Ranking minibinder variants against a bacterial C_GCAxxG_C_C family protein

The target is a bacterial C_GCAxxG_C_C family protein: MNPEQMRQRAIELFNQRFHCSQAILAVGQEKLHCVNEDVIKALGAFGGGVASSGRICGTLTGGVALISSLFSRGNLQEKEDPRMWKLSAKLNRKFEELTAPFGGVDCANIAQMNWRDAAAVKDFYGNPESRRQHCVKLVGDFAYALGELLEQEKLD

The starting binder is a 68-residue miniprotein: SWQAKLEAAERWIQRNFLAQWLLQRAIRKGMSDAEIERELRRILSRRPGITEAETAAAVEVMQRLARQ

Backbone model:
């Protein structure tokens, strides 16, 4: 799966109602040929900018979770690989570049959405002209960038 | 026992994301037994306190799984 295929796959998963965090993580796992559904499940509540709080966009957290899955530790008898910080920082810088047109990195900037307002939520998902289309573009662009990073690092 | 170490290694490989990544890569890329050992020993060097017997068991298990 090349980066353009990753873009299209991530948009497909997002449109099937995975949260942005889950869509990015799942496509990244597919690129690596190593799927772990428990990690995808753990990212569910990162939607809406962490528990629907409008904070950091889940697109970034999904990519960082993939890198962390390879290079962090799941028990105290292991050590982190320094590539965890190196590659997650690269993802963060790319994410800042991609979100600059929206005025910031938070879900609130990109979606301009009050998740506590039920009518706004209904419009966000029901109206094809809503700010959701910005989230779709971002999900696709970031999945593409993630794919390029994984190929550059020869992790695929 | 040696058998117990092999069983523990297999459980670890089945549960650990980086180990699974290396296994799937070894299969896809046709990695030799020597290449698998080198890469898995690099991964396992991050586990202070792991014994040589535990390392050898994990290497043997991964080499076997990659041939399947």

All structures here are computer models, and the effects on binding are predicted from them rather than measured.

What happens when the binder takes W12N and N16Y together?

Prediction: The mutant ranks lower than the starting design, which remains the running best. W12, in the binder's first helix, and N16, in the following loop, only graze target E78. The mutant cannot be placed reliably on the target, and such faint original contacts do not explain the loss.

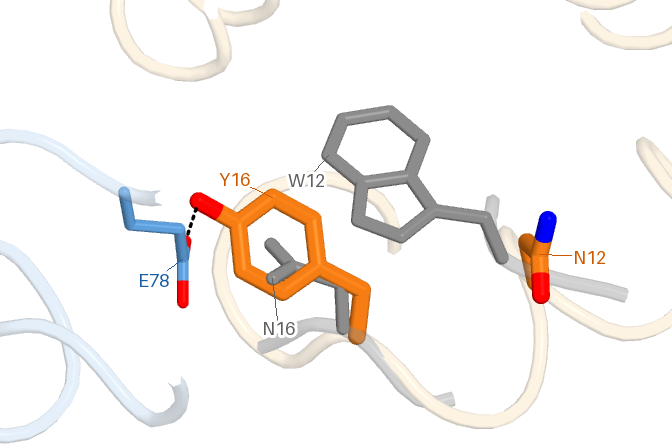
W12N and N16Y near target E78, with old side chains in gray, new ones in orange and target residues in blue. Dashes in these pictures mark polar contacts in a single prediction; the discussion ignores those that don't recur across predictions.

What does Q20V do in the binder's second helix?

Prediction: It is expected to reduce affinity, so Q20 stays. The glutamine makes only marginal contact with target C34, and no dependable binding pose emerges with valine. Valine's branched side chain is generally less comfortable in a helix, which may matter more than the contact.

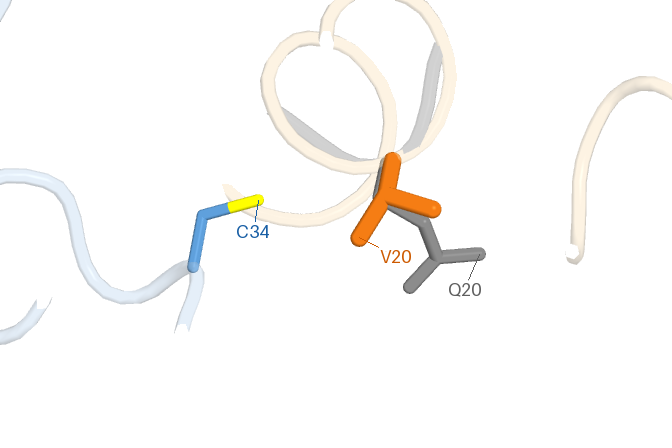
Q20V beside target C34.

How do F17M, in the second helix, and P48K, in the loop after the third, fare as a pair?

Prediction: The ranking is essentially unchanged, and neither replacement is kept. Binder F17 rests against target Q29, C34, N36, S69 and L70, whereas methionine retains only N36 and S69. Binder K48 preserves proline's contact with target K79 and adds packing and a backbone hydrogen bond with Q77, but brings its positive charge near target R73. Gains and losses may cancel.

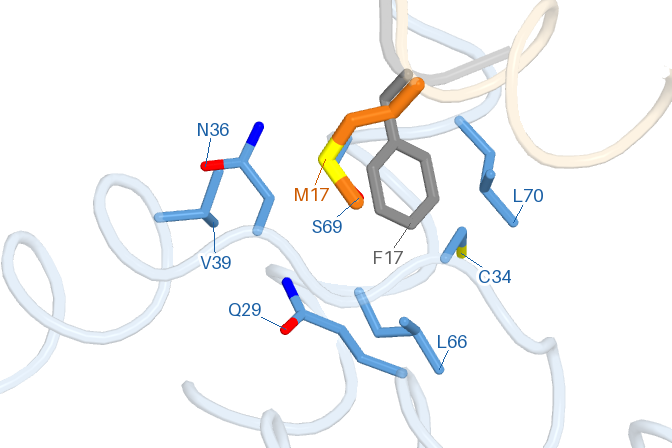
F17M among target Q29, C34, N36, S69 and L70.

What if the binder's R25 and R46 are changed through R25W and R46H?

Prediction: The mutant is predicted to bind far more weakly and is set aside. R25, in the second helix, hydrogen bonds to the backbone of K154 and D156 at the target's C-terminus. R46, in the third, forms a salt bridge with target D81 and a backbone hydrogen bond with K79. The mutant's pose is uncertain, and either replacement, or both, could be responsible.

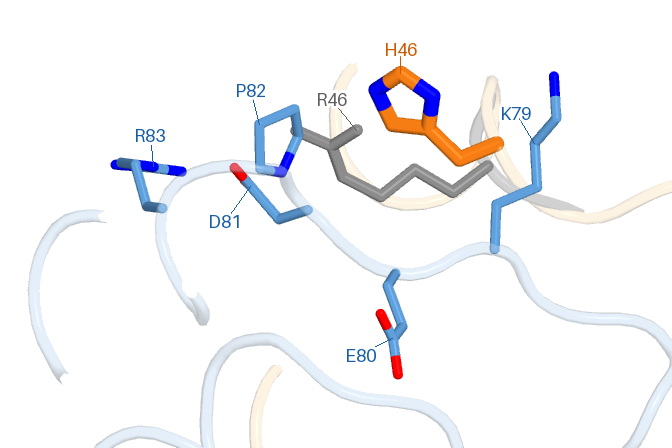
R46H near target K79 through R83, with the mutant laid onto the earlier design's pose.

Does K29S, farther along the binder's second helix, make a difference?

Prediction: It ranks lower, and the lysine is retained. K29 only brushes target D156, yet the serine mutant has no well-defined position on the target. The contacts leave the reason open.

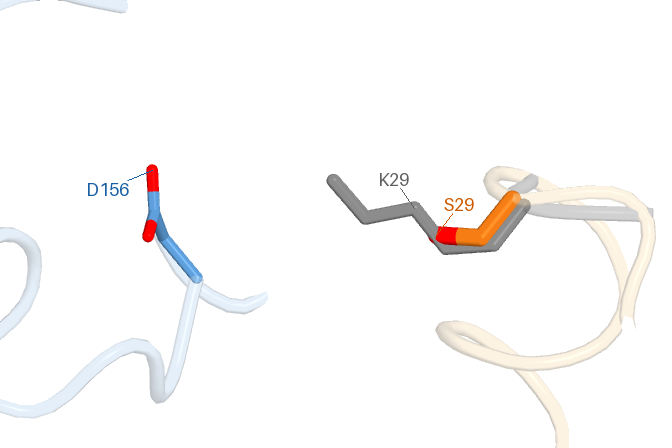
K29S next to target D156.

How does the binder's loop respond to P48L?

Prediction: This mutant is predicted to bind more tightly and becomes the running best. Leucine still touches target K79, while also lying against Q77 and forming a backbone-to-backbone hydrogen bond with it. Unlike proline, leucine has a backbone NH and no ring restricting its shape, which may help the two loops meet. Lysine made the same bond earlier, where a nearby like charge or the accompanying F17M could have masked a benefit.

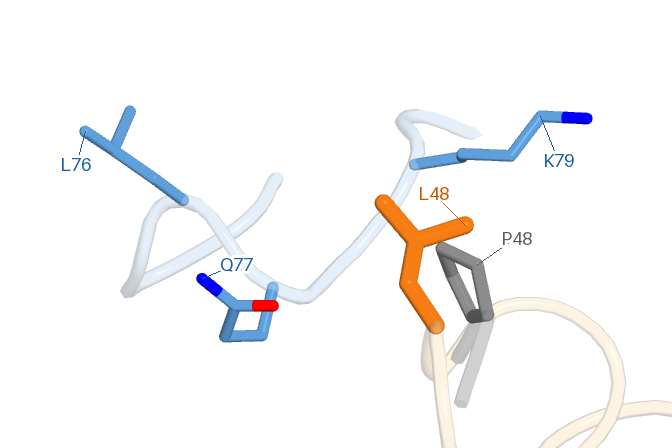
P48L alongside target L76, Q77 and K79.

With L48 in place, what is the effect of R25D in the binder?

Prediction: A large drop in affinity is expected, so R25 stays. Arginine can donate hydrogen bonds to the backbone oxygens of target K154 and D156. Aspartate is shorter, normally cannot donate them, and would bring negative charge toward the target's acidic end. That is a plausible explanation, though the mutant gives no trustworthy pose to inspect.

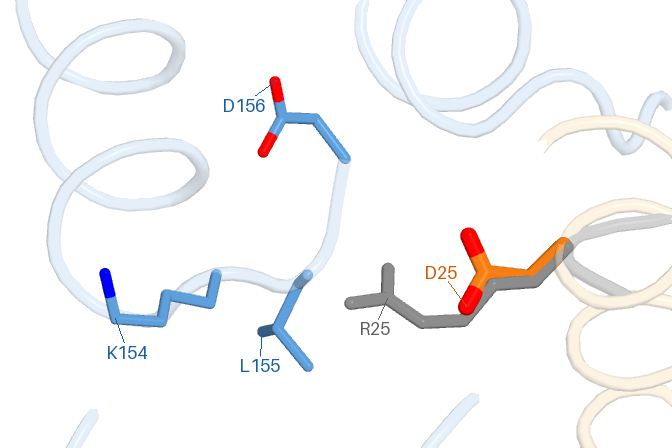
R25D near target K154, L155 and D156, with the mutant superimposed on the earlier design's pose.

What comes of R46Y in the binder's third helix?

Prediction: Binding is predicted to weaken, and the running best is unchanged. Tyrosine preserves the backbone hydrogen bond with target K79 and the packing along K79, E80 and D81. Being neutral, it cannot keep the salt bridge to D81, which is the likely cost.

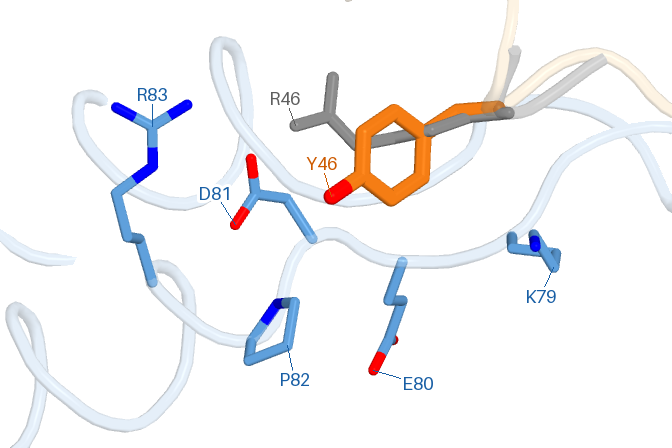
R46Y against target K79, E80, D81, P82 and R83.

And what about a larger ring at the same position, R46W?

Prediction: This also ranks below the running best and is not kept. Tryptophan holds the backbone bond to target K79, shifts its packing to E80, D81 and P82, and hydrogen bonds to D81. Binder W12 also gains a hydrogen bond to target E78. In this design, those neutral interactions apparently do not make up for leaving D81 without its salt bridge.

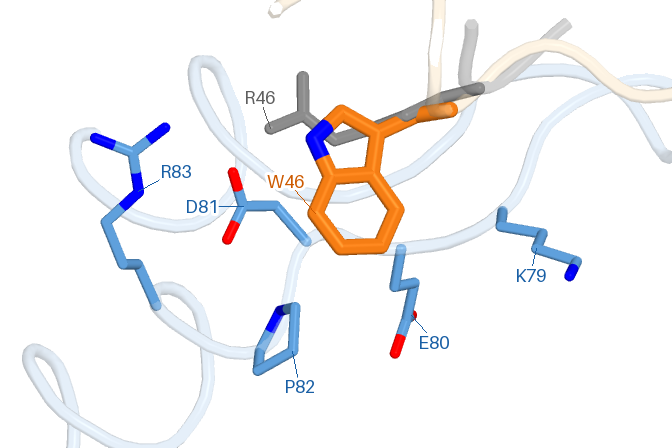
R46W beside target K79 through R83.

How does the binder do with the smaller polar side chains of R28T and R46N?

Prediction: The pair is expected to reduce affinity, and both arginines stay. R28, in the second helix, touches and hydrogen bonds to target H33. Threonine makes no lasting target contact, although binder Q24 now meets H33. Binder N46 keeps its contacts with target K79 but loses E80 and D81, including the salt bridge. Both sites give something up, so the loss cannot be assigned to just one.

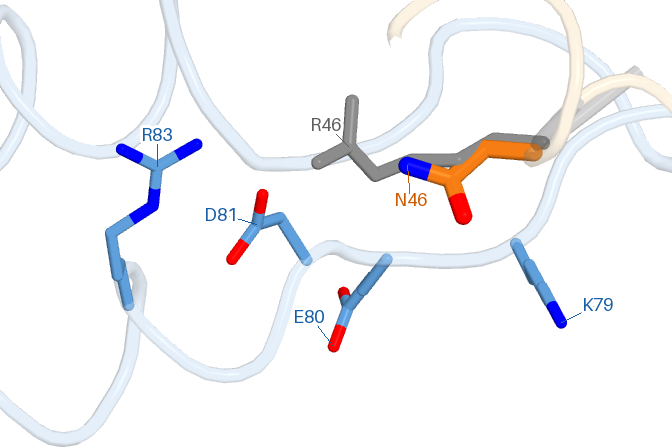
R46N near target K79, E80, D81 and R83.

What does a positive charge in the binder's first helix, W12R, change?

Prediction: The mutant ranks about level with the running best, so W12 remains. Arginine turns a glancing contact with target E78 into a salt bridge, and binder R42 no longer sits close to the like-charged target R83. Both changes look favorable, but an exposed salt bridge competes with water and may be worth little.

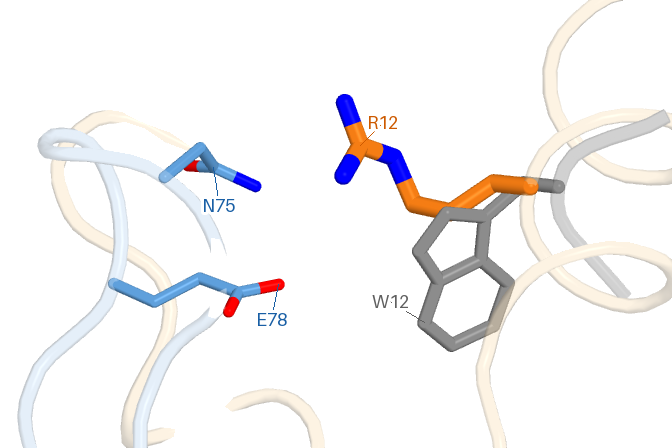
W12R with target N75 and E78.

What follows from combining L18R in the binder's second helix with R42E in its third?

Prediction: The mutant is predicted to bind far more tightly, and both replacements join L48 in the running best. L18 touched only target L70. Arginine keeps that contact, extends to F71 and forms a salt bridge with D81, although it also approaches the positive R83. Its long carbon chain and charged tip seem suited to a hydrophobic patch bordering an acid. R42E removes a like-charge pairing with target R83 but introduces one with D81. This mutant alone cannot divide the credit.

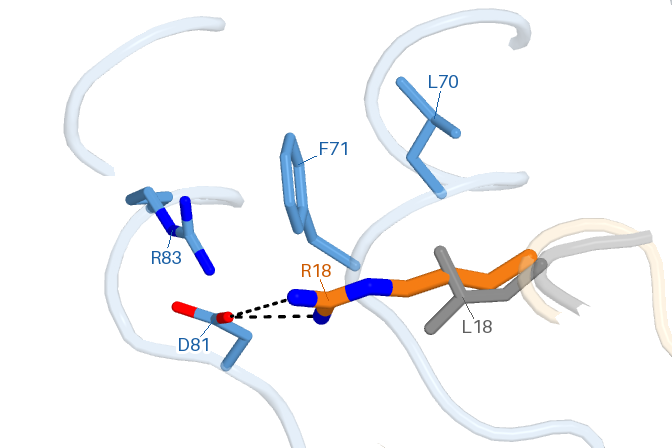
L18R among target L70, F71, D81 and R83.

What happens when F17H exchanges one binder ring for another?

Prediction: It ranks far lower, and F17 is retained. Histidine hydrogen bonds to target S69 and the backbone of C34, but packs only against C34, giving up phenylalanine's packing with Q29, N36, S69 and L70. The site appears to value broad nonpolar coverage over added hydrogen bonds, which also fits the nonpolar methionine being tolerated alongside P48K.

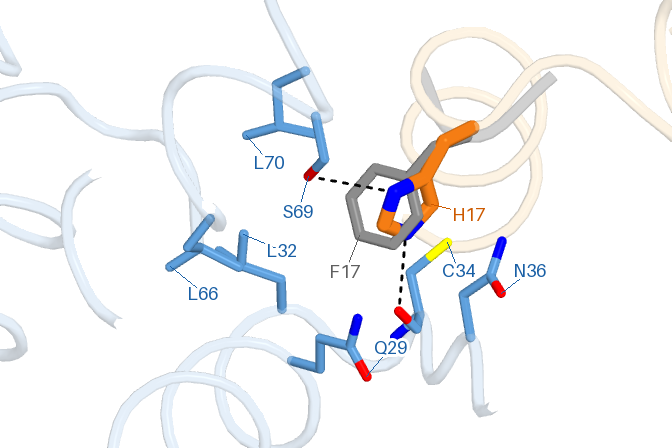
F17H surrounded by target Q29, C34, N36, S69 and L70.

What if R18L restores the binder's leucine while E42 stays?

Prediction: Weaker binding is predicted, so R18 is kept. Leucine falls back to target L70 alone, losing F71 and the salt bridge to D81. Elsewhere, binder R47 loses contact with target E78, and binder E42 is no longer close to D81. This single replacement shows that R18 contributes in its own right. The drop is less marked than the pair's earlier gain, hinting that E42 helps too.

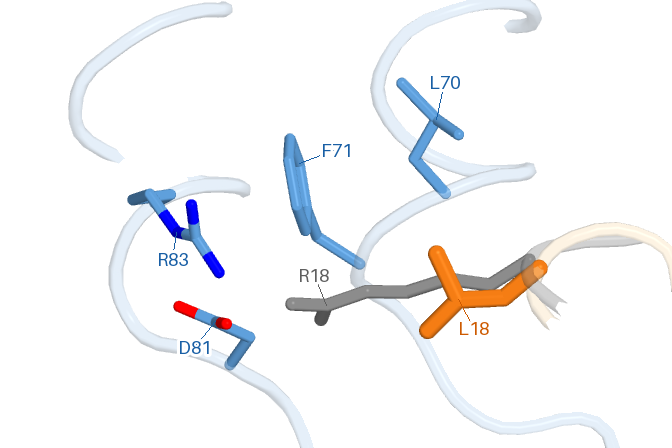
R18L facing target L70, F71, D81 and R83.

How do R46F and L48P, at the binder's third helix and adjoining loop, work together?

Prediction: They are expected to enhance affinity, and the mutant becomes the running best. F46 keeps the backbone bond to target K79 and gives up the salt bridge to D81, but spreads along K79, E80, D81 and P82 and removes a positive charge near R83. P48 still touches target K79 while losing the Q77 contacts, and binder W21 gains contact with target C34.

Earlier, rings at position 46 ranked lower and leucine beat proline at 48. One possible difference is that binder R18 now pairs with target D81, freeing position 46 to concentrate on packing. Neither replacement is tested alone in this setting, so the gain belongs to the pair.

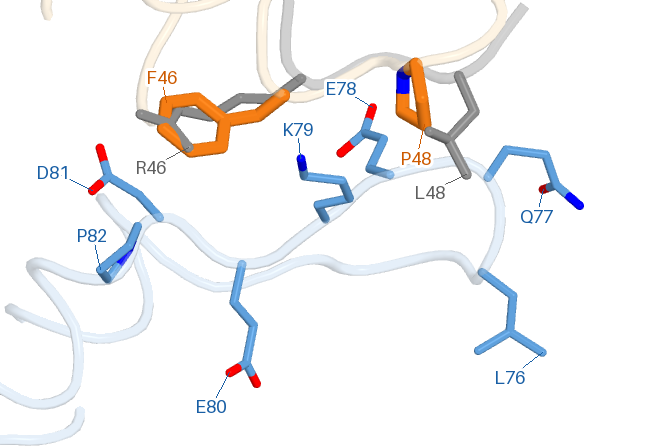
R46F and L48P along target L76 through P82.

What do R18W and R25V do together in the binder's second helix?

Prediction: The mutant ranks far below the running best and is dropped. No reliable complex emerges, but tryptophan cannot reproduce R18's salt bridge with target D81, nor can valine's side chain hydrogen bond to the backbone of target K154 and D156. Earlier single replacements suggest that both losses could matter.

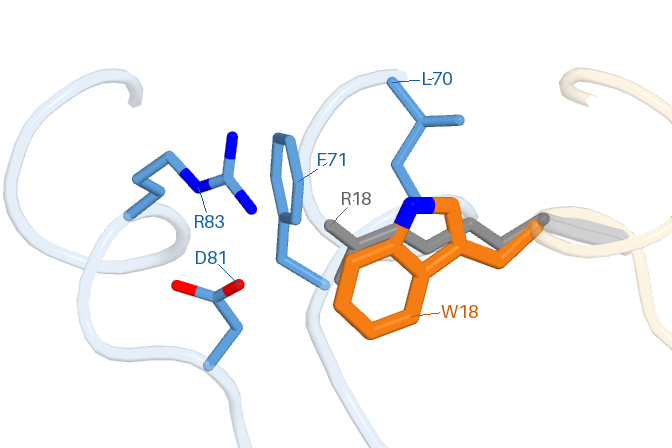
R18W near target L70, F71, D81 and R83.

What is the effect of reversing the binder's charge with R18D?

Prediction: Binding is predicted to be much weaker, and R18 stays. Aspartate touches only target L70, losing F71 and the salt bridge, while binder W21 loses its contact with target C34. Leucine lost the same contacts at position 18 at a smaller cost, so an acid near target L70 and D81 may be especially unwelcome. Also, the binder no longer has R46 to pair with D81.

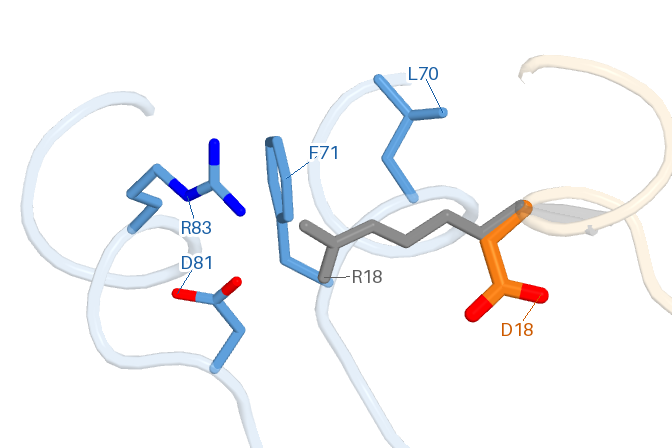
R18D beside target L70, F71, D81 and R83.

The best design overall carries L18R, R42E and R46F, with position 48 back at proline, and ranks far higher than the start. Its sequence is: SWQAKLEAAERWIQRNFRAQWLLQRAIRKGMSDAEIERELREILSFRPGITEAETAAAVEVMQRLARQ

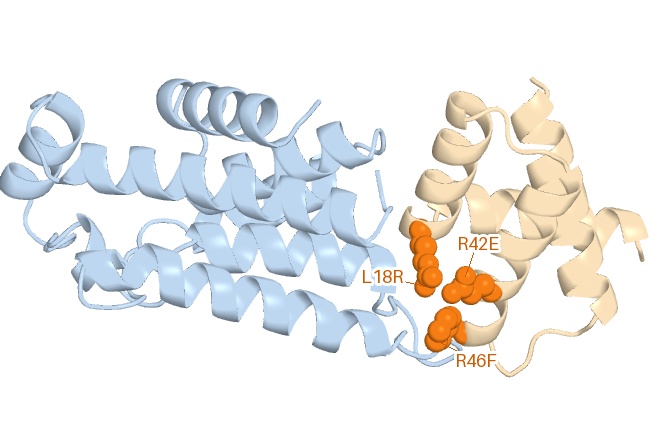
The whole final complex, with the target in pale blue, the binder in pale orange and side chains that differ from the start as orange spheres.

This complex is modelled with confidence, and the predictions favor its mix of nonpolar packing and long polar side chains on the binder's second helix. Position 17 suits a broad nonpolar ring covering target Q29, C34, N36, S69 and L70. Position 18 favors arginine, which lies against target L70 and F71 while pairing with D81. Position 25 favors arginine too, for hydrogen bonds to the target's C-terminal backbone. Binder W21 sits against target L32, C34, L70 and L155, and binder R28 reaches target H33 and D156, though neither is varied alone.

Around the third helix, the predictions favor choosing charges together, because the target's D81 and R83 are close neighbors. In the final model, binder R18 pairs with D81 and binder E42 with R83, while binder F46 and P48 lie along the target loop around K79. A ring at position 46 appears in a higher-ranking mutant only when D81 has another charged partner. The predictions argue against acids at binder positions 18 or 25, histidine at 17, and leaving target D81 unpaired. They also counsel care at lightly engaged binder positions such as Q20 and K29, where replacements lower the ranking despite having little contact to lose.